# Side-chain edits across the interface of a nanobody and type III pantothenate kinase

The target is type III pantothenate kinase from Arenimonas, in the form of this chain: MADILIDSGNSRLKLARREPVGWQRVAALDFDDAHALEQALAVLAAPDVERVFLASVSKGWRAERLDYLLSGLRVPVHPIESMAEIGRLRVAYAQPRQLGVDRFLALLAASDDARDCLLLSFGSALTVDALAADGRHLGGLIAPSPAFQWQAMRDRFPGLFERQGDAGLLADNTADALATGIRHQLLGMLQRVLDGAFGGAEVPVLVGGGDAGIWLPQLPGRVEAAPDLVFLGMLRYIELNGA

The starting nanobody, numbered sequentially along the chain, is: QVQLQESGGGLVAAGGSLRLSCAASGNNLDNYAFGWYRQAPGKERELVASILYRFFRGYADSVKGRFTISRDNAKNTVYLAMASLKPEDTAVYYCAAVDYEESDGFFGSPEAYDYWGQGTQVTVSS

Backbone model:
């Protein structure tokens, strides 16, 4: 029998299937797709599904549509919430519920690696979290993602940024200037964290999220692809709670 | 592209211990998932333990608490520490691997894995 794991973000709905031994990615759906919730329902209504686990940071109409979908299910839905400690993980936030459940679960997954590291995530927002080898979360930051910045500038200045530019050190045209600024913001921010975190020691940067593949070759430091950390955190959460 | 070589099998008395090793060669192996499978005579190959991606571990119910999977990324080696061995653990043990990010299969199934070793025999006497 199976569990369905839901990672619901601000733009995408991701589903995975868990069995006692093994798991599989099953869907990544755009909330703006007219058929997305029908596709999600097909996964959730499969006859061997016994439980649903939900990790959601969705807000507004997306949360309401998801709630409506889930209210029709005949199996229990277990929301996961950020908490002060679980397993090795010790969360830095004084009010742990303020930490996004996606960040919490990624930290939980990475805590089993038992290394000092940074987690860099390209979601709707860009996030960085610092995690000590002993499982202490040392805090983090939230910034606009490169994609969000690009879209905001295009929306604010219609027609001006029709061509996506090429980043350099400095630019001599408007399209390249925007691309250059966005890239410097990302790399400069990450370098500042790398220089200060863990006393400046070189640590791995675990990189995830939708745009990770675009940026991973350009990032400074010791970078490692880290796909599916939210799902791996959900698997670990279920294991630690005796499921 | 990836080559796997198991070692550490042999004959052991019931209640004993063994440690299997799987030496992996290839590029970019840190992004790989690994599994240990076993096949007893006349039976299908079954999952024993997995290490998905770099650190997430799973175990078949029949071995949980007795077996431990681990990996050493510096040596590109995956281990299966087996304790409290029973005659029913007698099988050929296979190491399997797949590029984790590129796999779209079910990780509890042999079909999710692209690369396989030759196997190492474990025999547990009564």

Every structure and every verdict on binding below was computed; none was measured at the bench.

## CDR3 contacts and Tyr53

The first step made two edits in CDR3, serine 103 to asparagine and aspartate 104 to threonine. In the starting design, the reference at this point, the backbone of Ser103 hydrogen-bonded to the target's Arg25 and that of Asp104 to its Gln24. The pair was predicted to leave binding about where it stood, and the reference was kept. Both backbone hydrogen bonds persisted, which probably explains the tolerance: contacts made by the backbone need not depend on the side chain. Tyr53 did lose a hydrogen bond to the backbone of the target's Ala225.

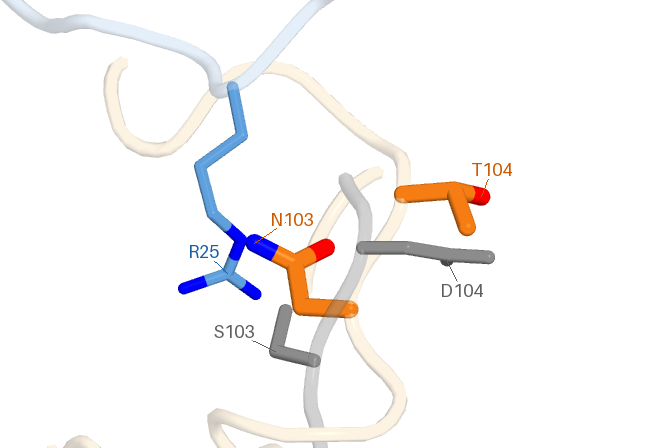
Serine 103 to asparagine and aspartate 104 to threonine, with the old side chains in gray, the new ones in orange and the target's Arg25 in blue. Dashes in these pictures mark polar contacts in a single prediction; the discussion ignores those that don't recur across predictions.

The next step joined tyrosine 53 to phenylalanine, in CDR2, with phenylalanine 106 to tyrosine, in CDR3. Tyr53 hydrogen-bonded through its side chain to the backbone of the target's Ala225 and Ala226 and packed against Ala226, Pro227 and Leu232. Phe106 lay against Glu19, Val21, Gly22, Trp23 and Gln24. A large predicted loss followed, so neither edit was carried forward. The model could not place the new side chains reliably, and the pair alone does not show which edit was costly.

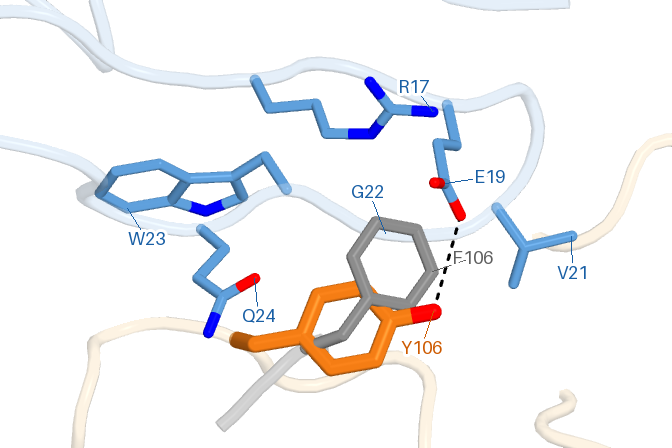
Phenylalanine 106 to tyrosine, beside the target's Arg17, Glu19, Val21, Gly22, Trp23 and Gln24.

Position 53 was then edited again, tyrosine to leucine, together with glycine 108 to glutamine in CDR3. Tyr53 had the contacts just described, while Gly108 only grazed the target's Val21, Gly22 and Trp23. The modelled interaction became much weaker, and the reference stood. No trustworthy placement was available for either new residue. Leucine lacks both the aromatic ring and the hydroxyl of tyrosine, a possible cost, but the glutamine may be equally to blame.

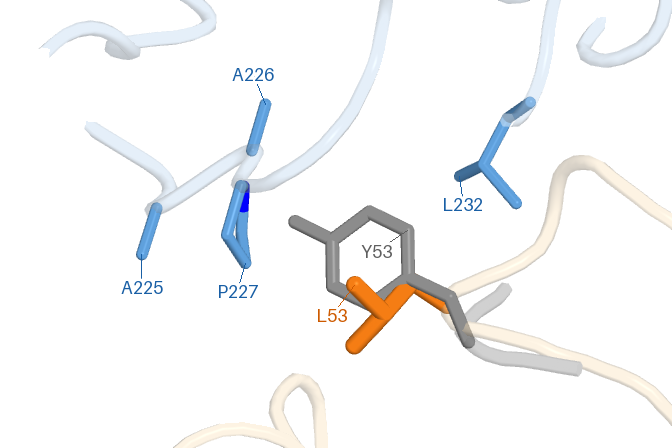
Tyrosine 53 to leucine, beside the target's Ala225, Ala226, Pro227 and Leu232.

Phenylalanine 106 to tyrosine came next as a single edit, replacing the ring that packed along the target's Glu19 to Gln24 stretch. It was computed to be strongly unfavorable and was dropped. The new pose was again too uncertain to read contacts from. Since the edit adds only a hydroxyl, the likely problem is that extra polar group where a plain ring had fitted. This edit could therefore account for the loss seen when it was paired with phenylalanine 53.

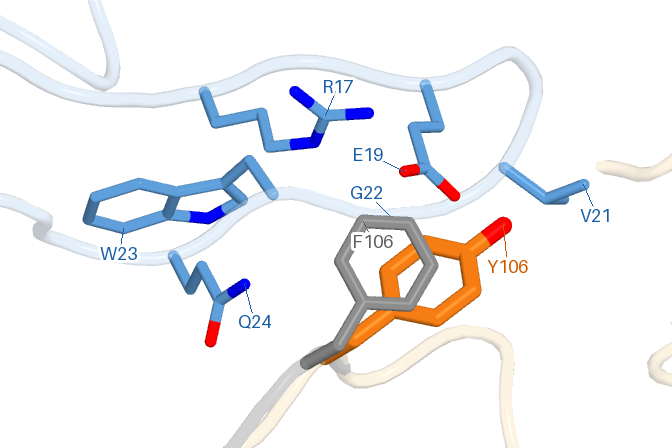
Phenylalanine 106 to tyrosine as a single edit, near the target's Arg17, Glu19, Val21, Gly22, Trp23 and Gln24.

## The CDR2 loop

Glycine 58 to glutamine was made alone, at a CDR2 position that had no steady contact with the target. This edit was predicted to boost binding, and the glutamine design became the new reference. Gln58 made light contact with the target's Gly22 and Trp23, and nearby Phe55 gained packing on Leu229. A longer side chain can reach where glycine has none, though such modest contacts explain the gain only in part.

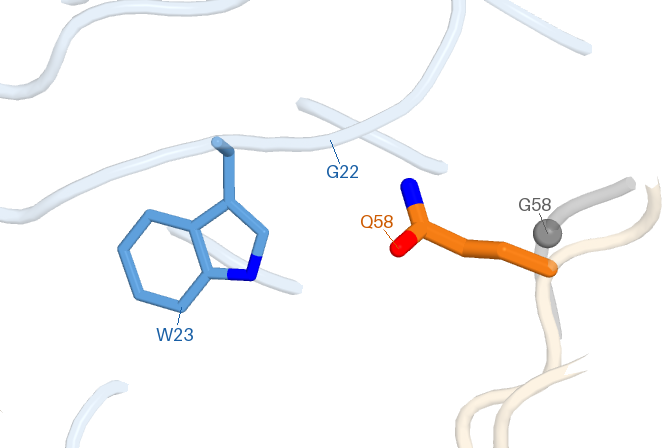
Glycine 58 to glutamine, beside the target's Gly22 and Trp23.

Two neighboring aromatics in CDR2 were edited together: phenylalanine 55 to tyrosine and phenylalanine 56 to glutamate. Phe55 packed against the target's Ala109, Ala110, Asp112, Asp113 and Leu229, and Phe56 against Leu232 and Leu235. The result was a large predicted loss, and the reference did not change. The new side chains had no dependable placement. A negative charge facing leucines is a likely cost, but the pair leaves the share of each edit unknown.

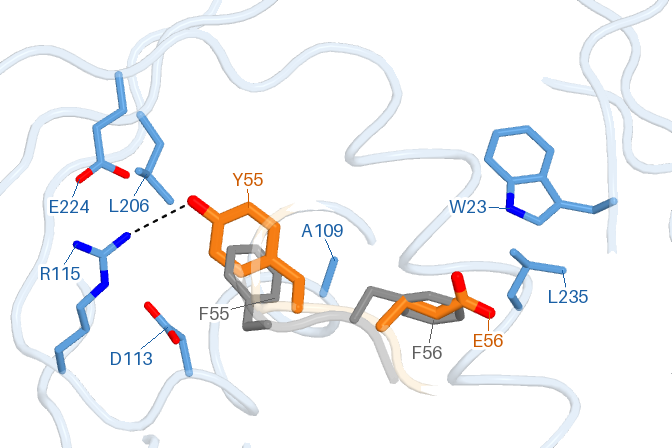
Phenylalanine 55 to tyrosine and phenylalanine 56 to glutamate, with the target's Trp23, Ala109, Asp113, Arg115, Leu206, Glu224 and Leu235.

Next came arginine 54 to aspartate in CDR2, with glycine 105 to tyrosine in CDR3. Arg54 formed a salt bridge with the target's Glu224 while lying near the like-charged Arg115; Gly105 lightly touched Trp23 and Gln24. The modelled interaction got weaker, and both edits were set aside. Asp54 now paired with Arg115 but sat near Glu224, so one charge conflict probably replaced another. Tyr105 added no firm contact. Phe55, Phe56 and Arg57 each gained a contact, whereas Glu101 lost its packing on Pro227; the contacts do not clearly account for the result.

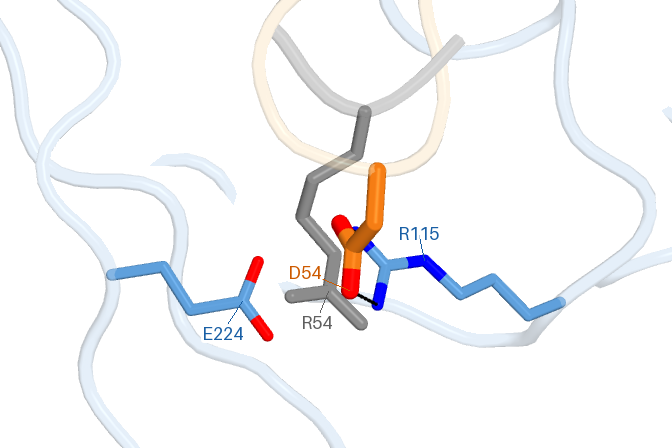
Arginine 54 to aspartate, beside the target's Arg115 and Glu224.

Tyrosine 53 to arginine was tried by itself. In the reference, the tyrosine side chain hydrogen-bonded to the backbone of the target's Ala225 and packed on Ala225 and Ala226. Binding was predicted to diminish sharply, so Tyr53 remained. Arginine's position could not be modelled with confidence. Its positive charge was probably a poor substitute for an aromatic ring resting on alanines.

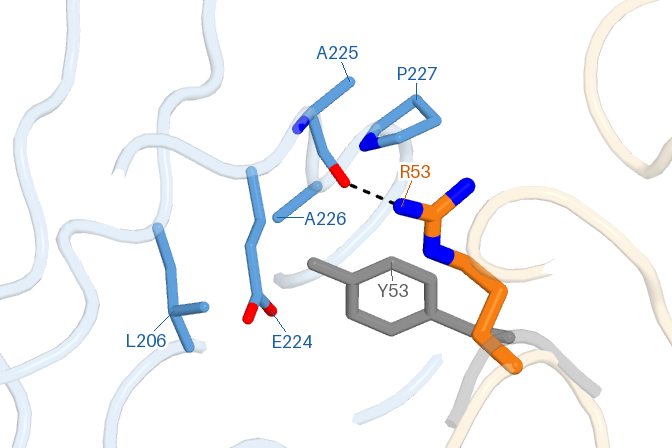
Tyrosine 53 to arginine, with the target's Leu206, Glu224, Ala225, Ala226 and Pro227.

## CDR3 and the Arg54 site

Back in CDR3, glycine 105 to alanine was combined with phenylalanine 106 to tryptophan. Gly105 had only light contact with the target's Trp23 and Gln24; Phe106 packed from Glu19 through Gln24. The combination was computed to be unfavorable and went no further. Ala105 touched the same residues as lightly as glycine had, but Trp106 packed only on Trp23. Tryptophan's larger ring system probably did not fit the space that phenylalanine had filled, although the edits were not separated.

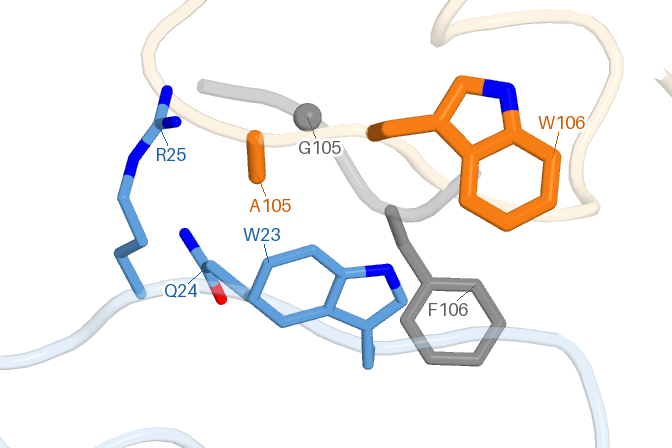
Glycine 105 to alanine and phenylalanine 106 to tryptophan, with the old binder laid onto the new pose and the target's Trp23, Gln24 and Arg25 shown.

Arginine 54 to tyrosine was a lone edit, removing the side chain that formed the salt bridge with the target's Glu224. It brought a large predicted loss, and the arginine was retained. Tyr54 made only slight contact with Asp113, Arg115 and Glu224. Backbone hydrogen bonds in CDR3 were also rearranged, and Glu101 no longer packed on Pro227. The simplest inference is that a neutral ring could not replace the positive charge that had paired with Glu224.

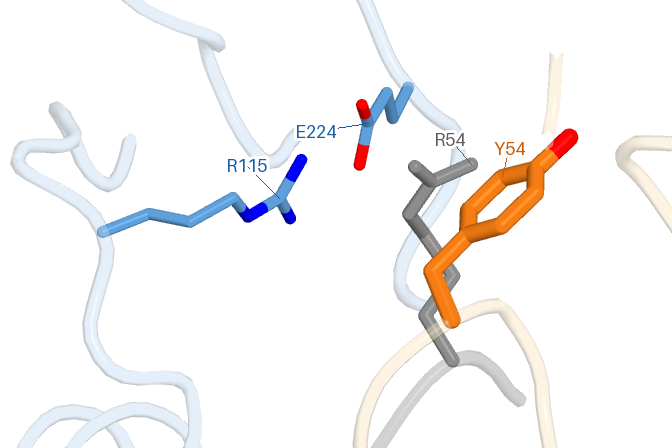
Arginine 54 to tyrosine, near the target's Arg115 and Glu224.

The following step changed tyrosine 100 to aspartate and aspartate 104 to serine, both in CDR3. Tyr100 packed on the target's Trp23 and Pro227, hydrogen-bonded to Asp228, and used its backbone to hydrogen-bond to Arg25. The backbone of Asp104 hydrogen-bonded to Gln24. The modelled interaction weakened greatly, leaving the reference in place. Neither replacement was placed reliably. Losing the aromatic ring and putting a negative charge near Asp228 would be expected to hurt, but serine 104 may have contributed.

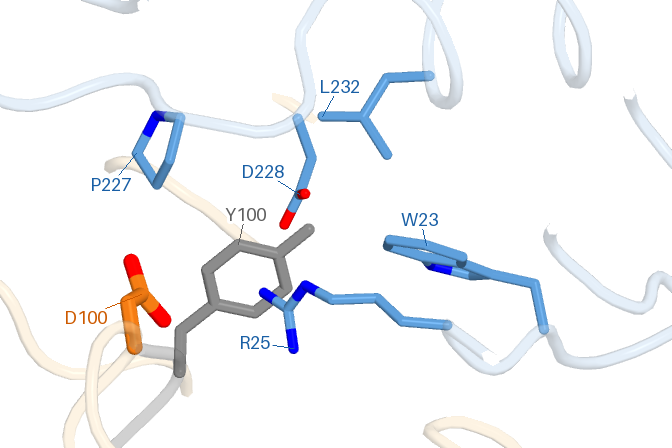
Tyrosine 100 to aspartate, with the target's Trp23, Arg25, Pro227, Asp228 and Leu232.

## CDR2 and CDR1

Tyrosine 53 to phenylalanine returned, this time with serine 103 to asparagine. Tyr53 still offered its side-chain hydrogen bond to the backbone of the target's Ala225 and packed on Ala225 and Ala226, while the backbone of Ser103 hydrogen-bonded to Arg25. This was a predicted gain, and both edits entered the reference. Phe53 packed on Ala226, Pro227 and Leu232, and Asn103 kept the backbone hydrogen bond. An apolar ring suits these largely apolar neighbors, which may outweigh the lost hydrogen bond. The gain still belongs to the pair.

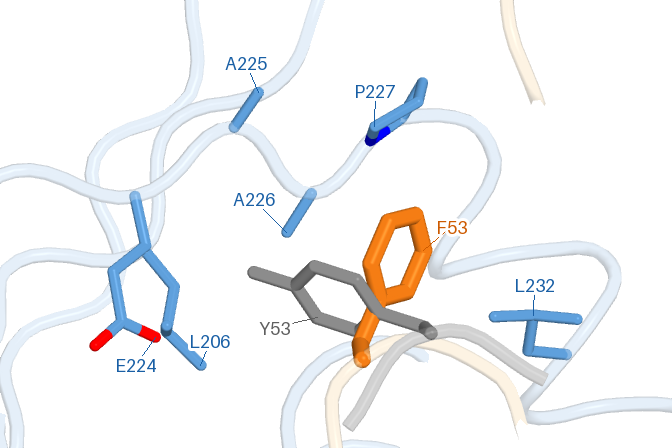
Tyrosine 53 to phenylalanine, beside the target's Leu206, Glu224, Ala225, Ala226, Pro227 and Leu232.

In CDR1, aspartate 30 to serine was paired with alanine 33 to leucine; neither old residue had a steady contact with the target. The modelled interaction got stronger again, and the pair was carried forward. Leu33 packed on the target's Trp23, as Phe56 now did too. Gln58 also packed there and gained a side-chain hydrogen bond to the backbone of Gly22, while Phe106 lost its packing on Val21. Leucine's larger apolar side chain plausibly helped cover the tryptophan. Ser30 remained without steady contact, so its share is unclear.

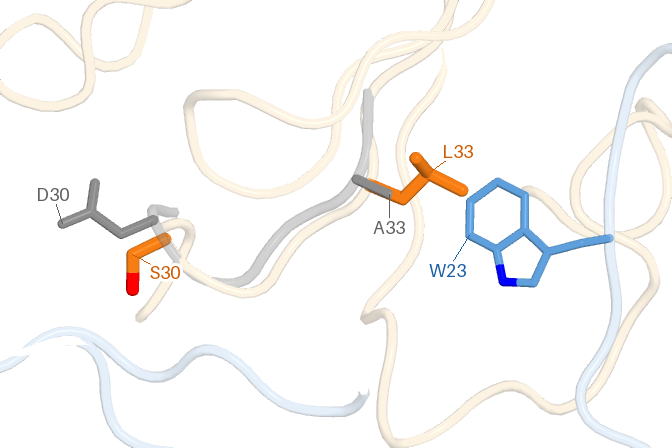
Aspartate 30 to serine and alanine 33 to leucine, near the target's Trp23.

## CDR2 and the CDR3 loop

Arginine 57 to leucine, in CDR2, was joined with glycine 108 to glutamine, in CDR3. Arg57 brushed the target's Asp112, and Gly108 made slight contact with Val21 and Gly22. Binding was predicted to fall steeply, and neither edit was adopted. With no confident placement for the new side chains, the contacts cannot explain the loss. Glutamine's added bulk at a glycine position is one possible cause, but arginine 57 changed as well.

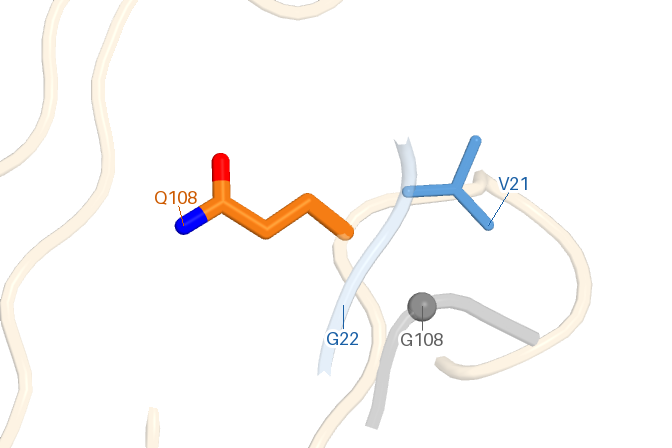
Glycine 108 to glutamine, beside the target's Val21 and Gly22.

Glutamine 58 to glutamate was then tested with aspartate 104 to threonine. Gln58 hydrogen-bonded through its side chain to the backbone of the target's Gly22 and packed on Trp23. Asp104 now had a salt bridge with Arg25 as well as its backbone hydrogen bond to Gln24. The pair was computed to be unfavorable, and the reference held. Glu58 kept only light contact with Gly22 and Trp23. Thr104 retained the backbone hydrogen bond, but, being uncharged, could not keep the salt bridge, a likely part of the cost. Phe56 also lost its packing on Trp23, and Tyr100 a hydrogen bond to Arg25.

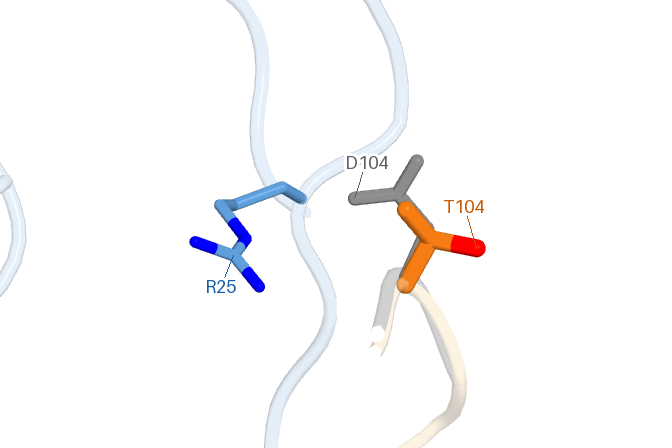
Aspartate 104 to threonine, beside the target's Arg25.

## The Phe106 site

Phenylalanine 106 to isoleucine was a single edit to the ring that packed on the target's Glu19, Gly22, Trp23 and Gln24. The outcome was a predicted loss, so phenylalanine stayed. Ile106 packed only on Gly22 and Gln24, probably because it is smaller and lacks a flat aromatic ring. Leu47 lost its packing on Val21, Phe56 its packing on Trp23, and Gln58 its hydrogen bond to Gly22.

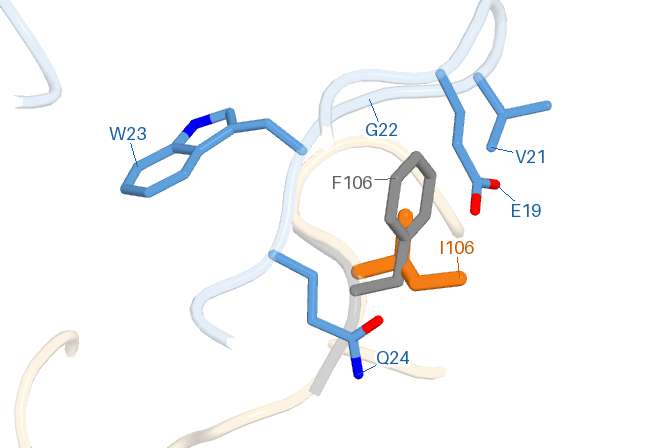
Phenylalanine 106 to isoleucine, with the target's Glu19, Val21, Gly22, Trp23 and Gln24.

Phenylalanine 106 to tyrosine was also revisited, alongside serine 30 to aspartate. Ser30 had no steady target contact, and Phe106 had the packing just described. The modelled interaction again got weaker, and the reference was unchanged. Asp30 still met nothing steadily. Tyr106 kept the packing and added hydrogen bonds to Glu19 and the backbone of Val21, yet Phe56 and Gln58 lost their contacts with Trp23, and Gln58 its hydrogen bond to Gly22. The new polar contacts apparently did not repay those losses.

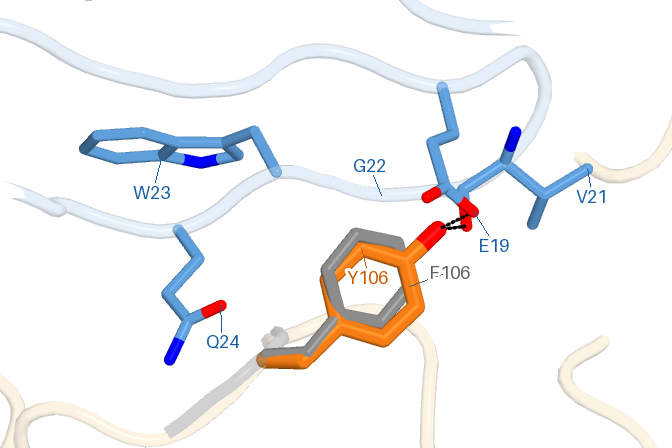
Phenylalanine 106 to tyrosine, beside the target's Glu19, Val21, Gly22, Trp23 and Gln24.

## The assembled interface

The best design overall was the one reached with serine 30 and leucine 33. It also carried phenylalanine 53, glutamine 58 and asparagine 103, and its predicted advantage over the starting nanobody was large. Its sequence is: QVQLQESGGGLVAAGGSLRLSCAASGNNLSNYLFGWYRQAPGKERELVASILFRFFRQYADSVKGRFTISRDNAKNTVYLAMASLKPEDTAVYYCAAVDYEENDGFFGSPEAYDYWGQGTQVTVSS

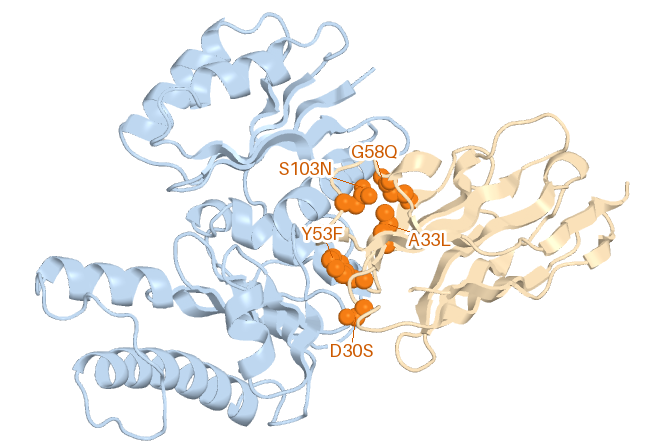
The whole complex, with the target in pale blue, the binder in pale orange and the side chains that differ from the start as orange spheres.

## What this target wants from a binder

The predictions favored an apolar, largely aromatic surface with charges at a few specific places. Position 106 called for phenylalanine against Glu19 to Gln24: tyrosine and isoleucine each lost ground as single edits, and tryptophan did so alongside alanine 105. Position 53 favored an aromatic residue near Ala226, Pro227 and Leu232. Phenylalanine did well there together with asparagine 103, whereas arginine alone was strongly unfavorable.

Phenylalanines 55 and 56 are best kept, though they were tested only together. Tyrosine 100 also merits keeping for its contacts with Trp23, Arg25, Pro227 and Asp228, with the caveat that its replacement was paired. Leucine 33 appears useful against Trp23, but it arrived with serine 30.

Position 54 favored a positive charge near the acidic Glu224 and Asp113; tyrosine alone was costly, and aspartate was unfavorable in a pair. Glutamine 58 was helpful by itself, and glutamate there did worse in company with threonine 104. Position 103 accepted serine or asparagine while its backbone held Arg25. Aspartate 104 is worth keeping where it can form a salt bridge with Arg25, although threonine was tolerated in the starting design.

The edits to avoid are a charge at position 53, polar additions or changes of size at 106, and loss of the positive charge at 54. Glutamine at 108 also calls for caution: both pairs containing it fared badly, but it was never tested alone.